# Mutating a nanobody against an SCP2 domain-containing protein

The target was an SCP2 domain-containing protein, and the binder was a 112-residue nanobody. The site was mostly helical, with a hydrophobic patch bordered by lysines and arginines.

Target sequence: MLEILLTMQQRLDASPHLLRLGKLFCETVLIEVEDRSFYLQFRDGHLVSITPGPSAKTPWRFALRTDKAALAAFWEPVPKPGFHDIFGLVKIGRGRIDGDILALVKNLRFFKEFMALGRPAAGGEKPA

Starting nanobody: EVQLVESGGGLVQAGGSLRLSCVASGIKKYITLMAWYRQPPGNERDWVATIFGDGTYFADSVKGRFTVSRDNAKNTLYLQMNSLEPEDTATYYCWDLGKDIWGQGTLVTVSS

A model of the two together, with the target as the first chain:
């Protein structure tokens, strides 16, 4: 889990379009996967810190809570329907968002694309 | 297959009102994860409003002037825009968060 998050951090830093999309995003996000949790601190679209939890003293703006199987399915190179989109997990009851929903919806496109960075590289998108 | 079609845009004077519609074909009748964005001329798309579950959320620049409603029987999301200002001039898009699809947009021009 932590290794994937570190990979996502590196991919974010290498994505100028995504950094621009998240340039105003300065929040701490809790990612909870069953009994494991991670605090992701963002500053100006950069993921500057990843801290394993649990920690009752660590503040967070909003949380994504999911299960290991659902997140693994979301991170497949070609996810099944319902698992292709992090908010799709919420719609099918496999993900839950808690906390400051306004902070999330202000940055929906950024957070959506950031979560997808956990997918293995599949050789890039082919031209249509 | 799901498609989103925006309509209701046009030319309106400052202080006026418009209601935009976003009709969703092939989507189930309950609209729970949809948003409105707008793209001012020469600028990037800006968030306007979101339905997220039973909650509705608005950008600070439109709060109090815009409202969002839905008609699940018609698979339609509405954006009611009141007290329009020239800076509201933009192409307005609807976005289905869960399916990650966009409409083609409808142009709103607010003149002084």
């Amino acid at each position: 889990m932590l290794e994937i998050l570190l990979t996502m951090q590196q991919r974010l830093d290498a994505s100028p379009h995504l950094l621009r999309l998240g340039k105003l995003f300065c929040e701490t996000v809790l990612i909870e996967v069953e009994d494991r949790s991670f605090y992701l601190q963002f500053r100006d679209g950069h993921l500057v810190s990843i801290t394993p939890g649990p920690s009752a003293k660590t503040p967070w703006r909003f949380a994504l809570r999911t299960d290991k199987a659902a997140l693994a399915a979301f991170w497949e190179p070609v996810p099944k329907p319902g698992f292709h989109d992090i908010f799709g997990l919420v719609k099918i009851g496999r993900g839950r968002i808690d906390g400051d929903i306004l902070a999330l919806v202000k940055n929906l496109r950024f957070f959506k694309e950031f979560m997808a960075l956990g997918r293995p590289a599949a050789g890039g998108e082919k031209p249509a | 297959e799901v498609q989103l079609v925006e309509s209701g845009g046009g030319l309106v004077q400052a202080g006026g009102s418009l209601r935009l519609s976003c009709v969703a074909s092939g989507i189930k009748k309950y609209i729970t994860l949809m948003a409105w964005y707008r793209q001012p001329p020469g600028n990037e798309r800006d968030w306007v409003a979101t339905i997220f579950g039973d909650g509705t959320y608005f950008a600070d620049s439109v709060k109090g002037r815009f409202t969002v409603s839905r008609d699940n029987a018609k698979n339609t999301l509405y954006l009611q825009m009141n007290s329009l200002e020239p800076e509201d001039t933009a192409t307005y898009y609807c976005w289905d968060l869960g399916k990650d699809i966009w409409g083609q947009g409808t142009l709103v021009t607010v003149s002084s």

All structures and binding effects here, however plausible, were computed and never measured. Residues are numbered sequentially along each chain, not by an antibody scheme.

Initially, the nanobody's W47, T50, F52 and Y57 gathered around target V105, while Y37, W95, L97, D100 and W102 met the stretch containing target L108, R109 and K112. Each design was built from and compared with the current lead, beginning with this nanobody. Mutations always refer to the binder.

## 1. G98I

G98, in CDR3, only grazed target H84, D85 and G88. Replacing it with isoleucine was predicted to be harmless. The new side chain rested on target F87 and G88 without a clear benefit, and the lead stayed unchanged.

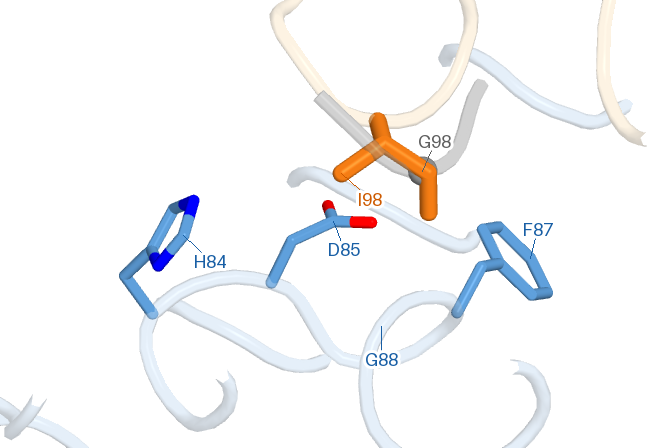
G98I beside target H84, D85, F87 and G88, with the old side chain gray, the new one orange and target residues blue. In every panel, a dashed line is a polar contact in that particular model; the text counts only contacts that most of the models share.

## 2. Y57W

Y57, in CDR2, lay against target I101, L102 and V105. With tryptophan there, computed binding went down sharply. No reliable pose emerged; the larger double ring may have fitted this aliphatic surface poorly.

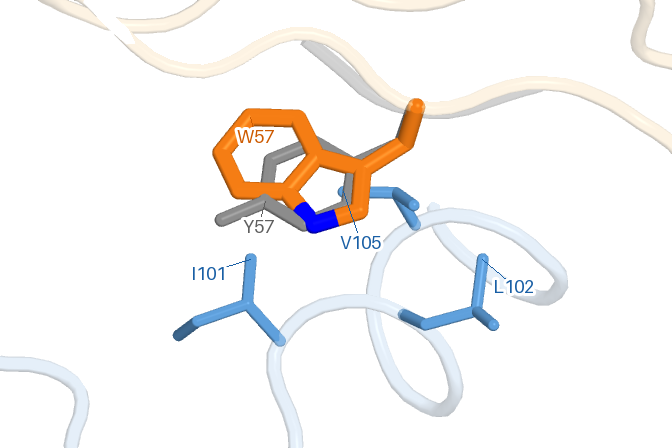
Y57W overlaid on the earlier pose, near target I101, L102 and V105.

## 3. Y57E and D100E

Y57 covered target I101, L102 and V105, while D100 in CDR3 touched target K112. Changing both to glutamate was predicted to be very harmful. The complex could not be placed confidently. A charge on a hydrophobic patch was a plausible cause, though neither mutation was isolated.

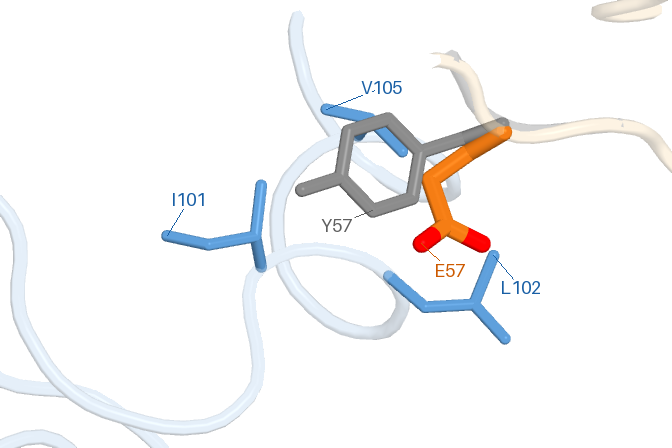
Y57E overlaid on the earlier pose, near target I101, L102 and V105.

## 4. Y57S and G98L

This design altered Y57, on the same patch, and G98, at the fringe of target H84, D85 and G88. Predicted affinity was much lower, with no dependable pose. Serine probably left the patch uncovered, but leucine could also have contributed.

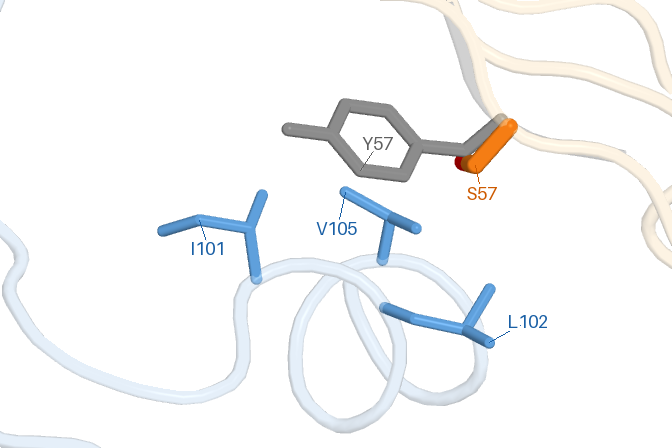
Y57S overlaid on the earlier pose, near target I101, L102 and V105.

## 5. L97V

L97, in CDR3, leaned on target L108. When it was shortened to valine, computed binding went up greatly, and this design became the current lead. The backbone of V97 hydrogen-bonded to target K112, while binder F52 lost contact with target L104. The compact, branched side chain may have let the loop settle better.

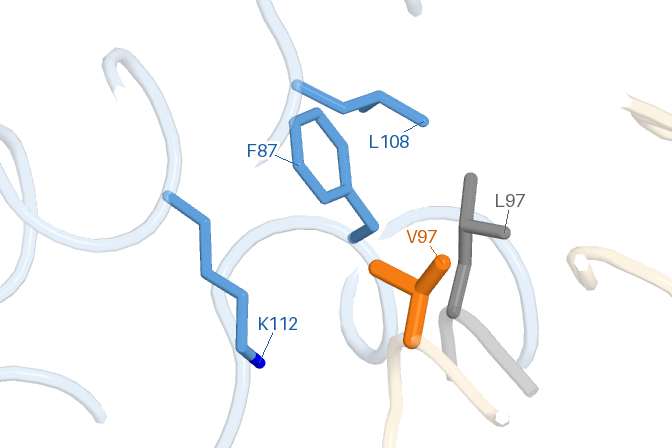
L97V with target F87, L108 and K112.

## 6. K99R

K99, in CDR3, brushed target H84. Arginine in its place was predicted to be harmful. Its positive charge sat near target K91, suggesting repulsion.

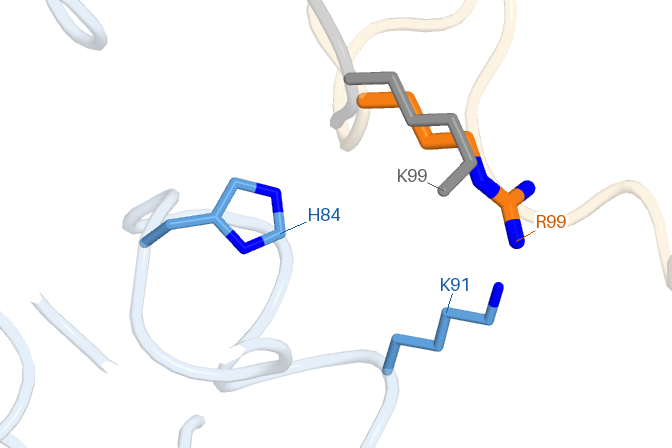
K99R with target H84 and K91.

## 7. F52V and D100Q

In the current lead, F52 in CDR2 contacted target I101, and D100 contacted target K112. With both mutated, computed binding fell steeply and the pose became uncertain. Losing an aromatic ring, losing a negative charge beside lysine, or both could have been responsible.

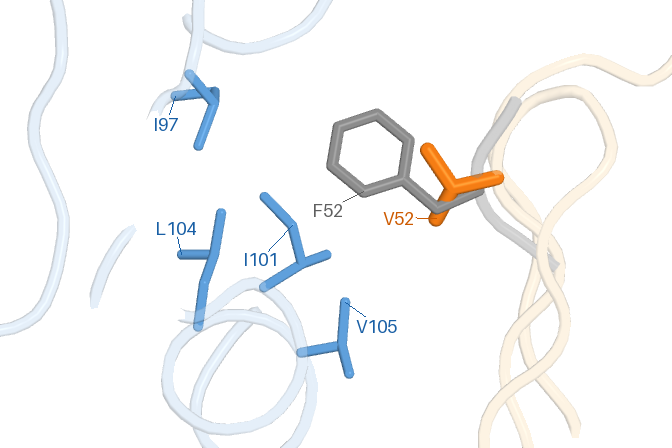
F52V overlaid on the earlier pose, near target I97, I101, L104 and V105.

## 8. F52Y and G98S

F52 touched target I101, and the G98 backbone now hydrogen-bonded to target H84. This pair of mutations gave much lower predicted affinity. Y52 reached target V90, I97 and I101, whereas S98 lost the hydrogen bond and only skimmed its neighbours. That loss, or a hydroxyl among hydrophobic residues, might explain the drop.

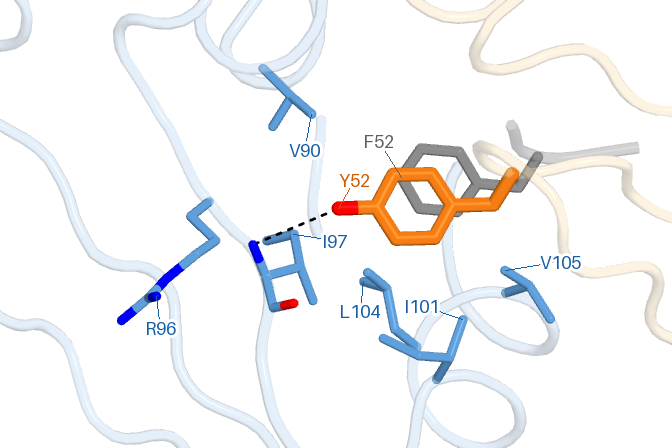
F52Y with target V90, R96, I97, I101, L104 and V105.

## 9. G98I

Isoleucine again replaced G98, this time beside V97, where the glycine backbone bonded to target H84. The mutation was predicted to be very helpful and joined L97V in the current lead. I98 nestled against target F87, G88 and K91. Binder F52 gained target V90, while W102 lost target R109.

Since the same mutation had been neutral in design 1, its value depended on its neighbour. V97 probably positioned the loop so that isoleucine could fit well.

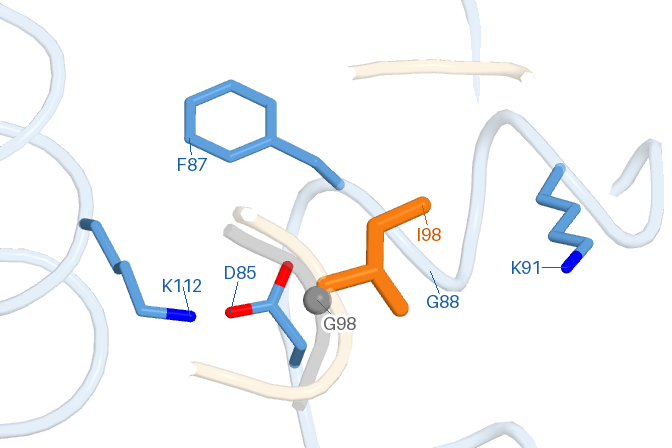
G98I with target D85, F87, G88, K91 and K112.

## 10. Y57H

Y57 still spanned target I101, L102 and V105. With histidine, computed binding went down. H57 kept I101 and V105 but missed L102, and binder Y37 lost target R109, although V97 and I98 gained contacts. A smaller, more polar ring probably covered the patch less well.

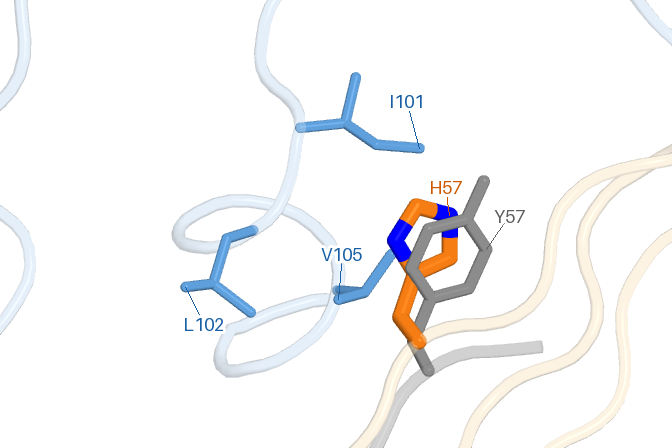
Y57H with target I101, L102 and V105.

## 11. L33F and Y57F

L33, in CDR1, touched target F87 and L108, and Y57 held its usual patch. Phenylalanine at both positions was predicted to be very harmful. Both rings kept those partners, so their contacts did not explain the result. Elsewhere, binder T32 lost target K91, F52 lost target V90, and W102 regained target R109. Crowding at 33 or the missing hydroxyl at 57 remained possible causes.

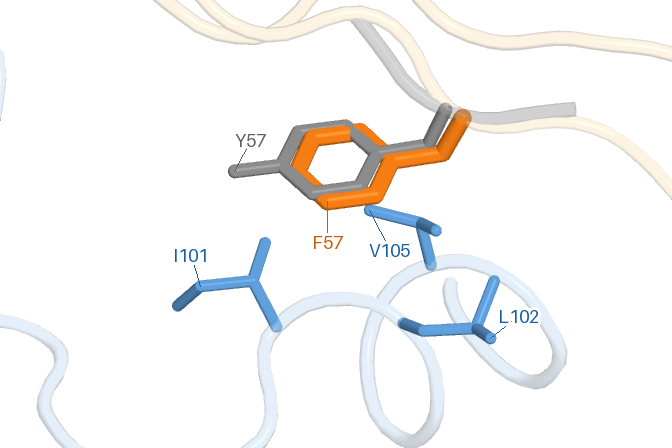
Y57F with target I101, L102 and V105.

## 12. I31L and T32L

In CDR1, I31 had no stable target contact, and T32 rested on target K91. Two leucines left predicted affinity about the same, so neither was kept. L31 remained unengaged, while L32 added target V90 to no evident advantage.

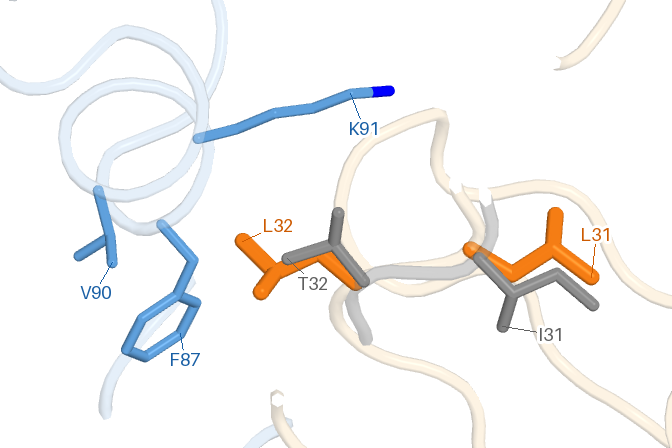
I31L and T32L with target F87, V90 and K91.

## 13. I98R

I98 sat against target F87, G88 and K91. Predicted affinity was lower with arginine. R98 kept those partners and added target D85, but brought positive charge close to K91. Binder T32, L33 and F52 each lost a contact, while V97 and W102 gained. As in design 6, repulsion was a likely factor.

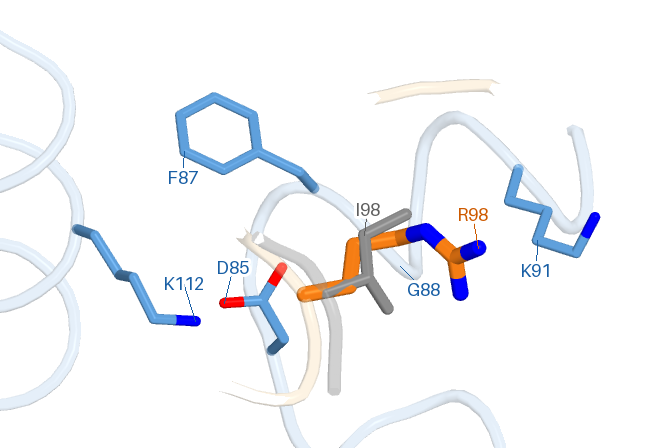
I98R with target D85, F87, G88, K91 and K112.

## 14. T50S

T50, in CDR2, pressed on target V105. Removing its methyl group by mutation to serine was predicted to be harmful. S50 hardly reached V105, and binder T32, L33 and F52 lost contacts as I98 and W102 gained them. The methyl probably filled a small hydrophobic gap.

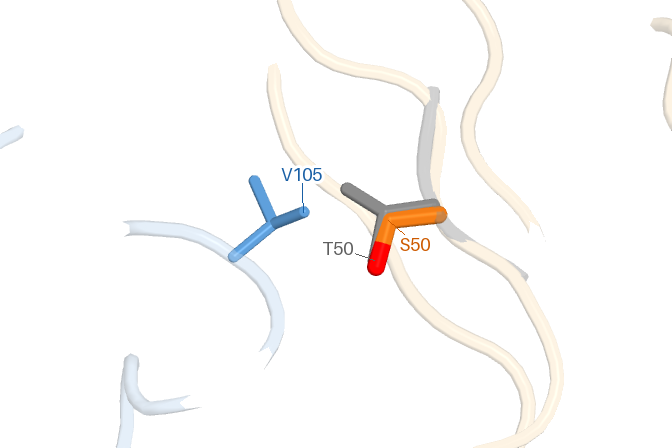
T50S with target V105.

## 15. T32L and Y57E

T32 touched target K91, and Y57 covered target I101, L102 and V105. Computed binding dropped a long way for this pair, and no trustworthy pose was found. Because T32L had been tolerated in design 12, glutamate was the likelier cause.

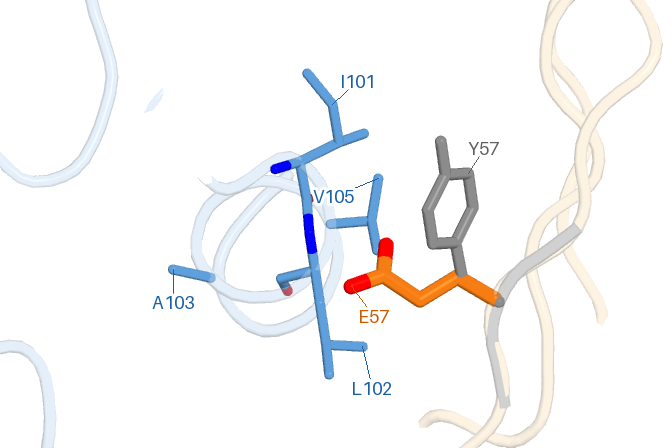
Y57E overlaid on the earlier pose, near target I101, L102, A103 and V105.

## 16. K29E and T32Y

K29, in CDR1, had no lasting target contact, while T32 lay on target K91. Predicted affinity was higher with these mutations, and both entered the current lead. Y32 contacted target V90 and K91, E29 lightly touched K91, and binder F52 lost target I97.

Leucine at 32 had reached the same residues without benefit. The broader ring or the charge reversal near K91 may have mattered, but their contributions could not be separated.

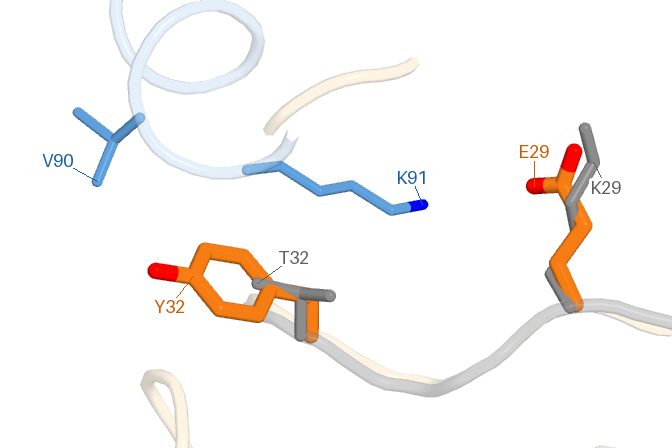
K29E and T32Y with target V90 and K91.

## 17. Y32L and Y57Q

Y32 lay across target V90 and K91, and Y57 across target I101, L102 and V105. Replacing both tyrosines was predicted to be very harmful. With no convincing pose to inspect, lost aromatic coverage at either position was only an inference.

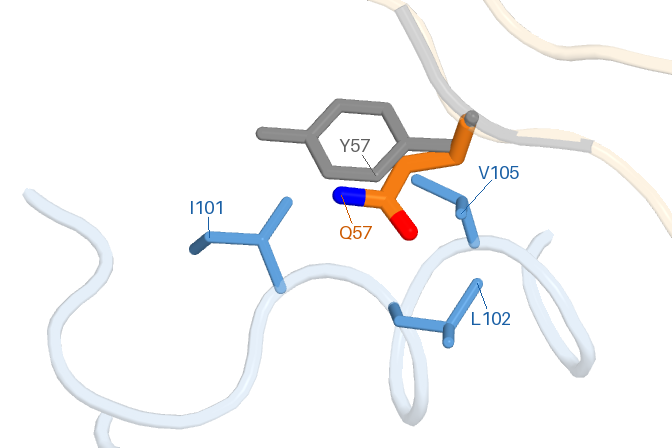
Y57Q overlaid on the earlier pose, near target I101, L102 and V105.

## 18. V97Q

V97 touched target L108 and bonded through its backbone to target K112. With glutamine, computed binding went far down. Q97 kept that bond, hydrogen-bonded to target D85 and contacted target F87 and K112, but left L108. Binder E44 also lost its salt bridge to target R20. Like the original leucine, glutamine may have been too long for this position.

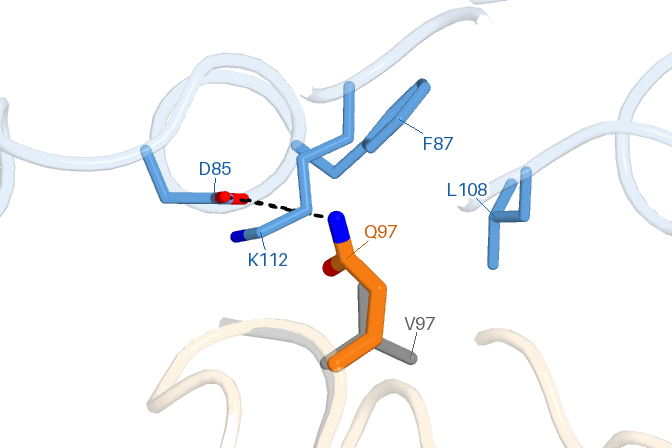
V97Q with target D85, F87, L108 and K112.

## The final design

The best design overall was design 16, carrying K29E, T32Y, L97V and G98I. Its predicted affinity was much higher than the starting nanobody's, and its modelled interface was confident.

Final nanobody: EVQLVESGGGLVQAGGSLRLSCVASGIKEYIYLMAWYRQPPGNERDWVATIFGDGTYFADSVKGRFTVSRDNAKNTLYLQMNSLEPEDTATYYCWDVIKDIWGQGTLVTVSS

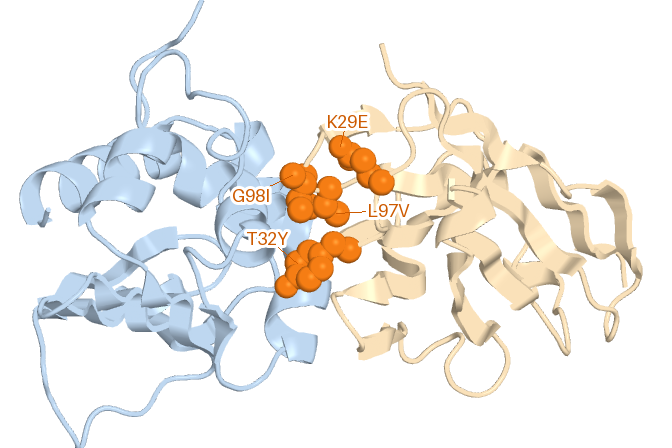
The whole final complex, with the target pale blue, the binder pale orange and side chains that differ from the start as orange spheres.

## What this target wants from a binder

The predictions favored close hydrophobic coverage of target I101, L102 and V105 by binder W47, T50, F52 and Y57. Position 50 preferred threonine to serine. Every design replacing F52 or Y57 fared worse, although only Y57W and Y57H were tested alone.

In CDR3, they favored compact valine at 97, against target L108, with isoleucine at 98, against target F87, G88 and K91. In the final model, their backbones bonded to target K112 and H84, respectively. In CDR1, E29 and Y32 were favored as a pair near K91, with L33 retained on F87.

Binder Y37, W95 and W102 against target R109, D100 against K112, and the E44 salt bridge to R20 completed the modelled interface, but none was tested individually.

The predictions argued against arginine near target K91, longer side chains at 97, and small or charged replacements on the hydrophobic patch. Extra contacts alone did not guarantee better computed binding, and a mutation that was neutral in one loop context could be valuable in another.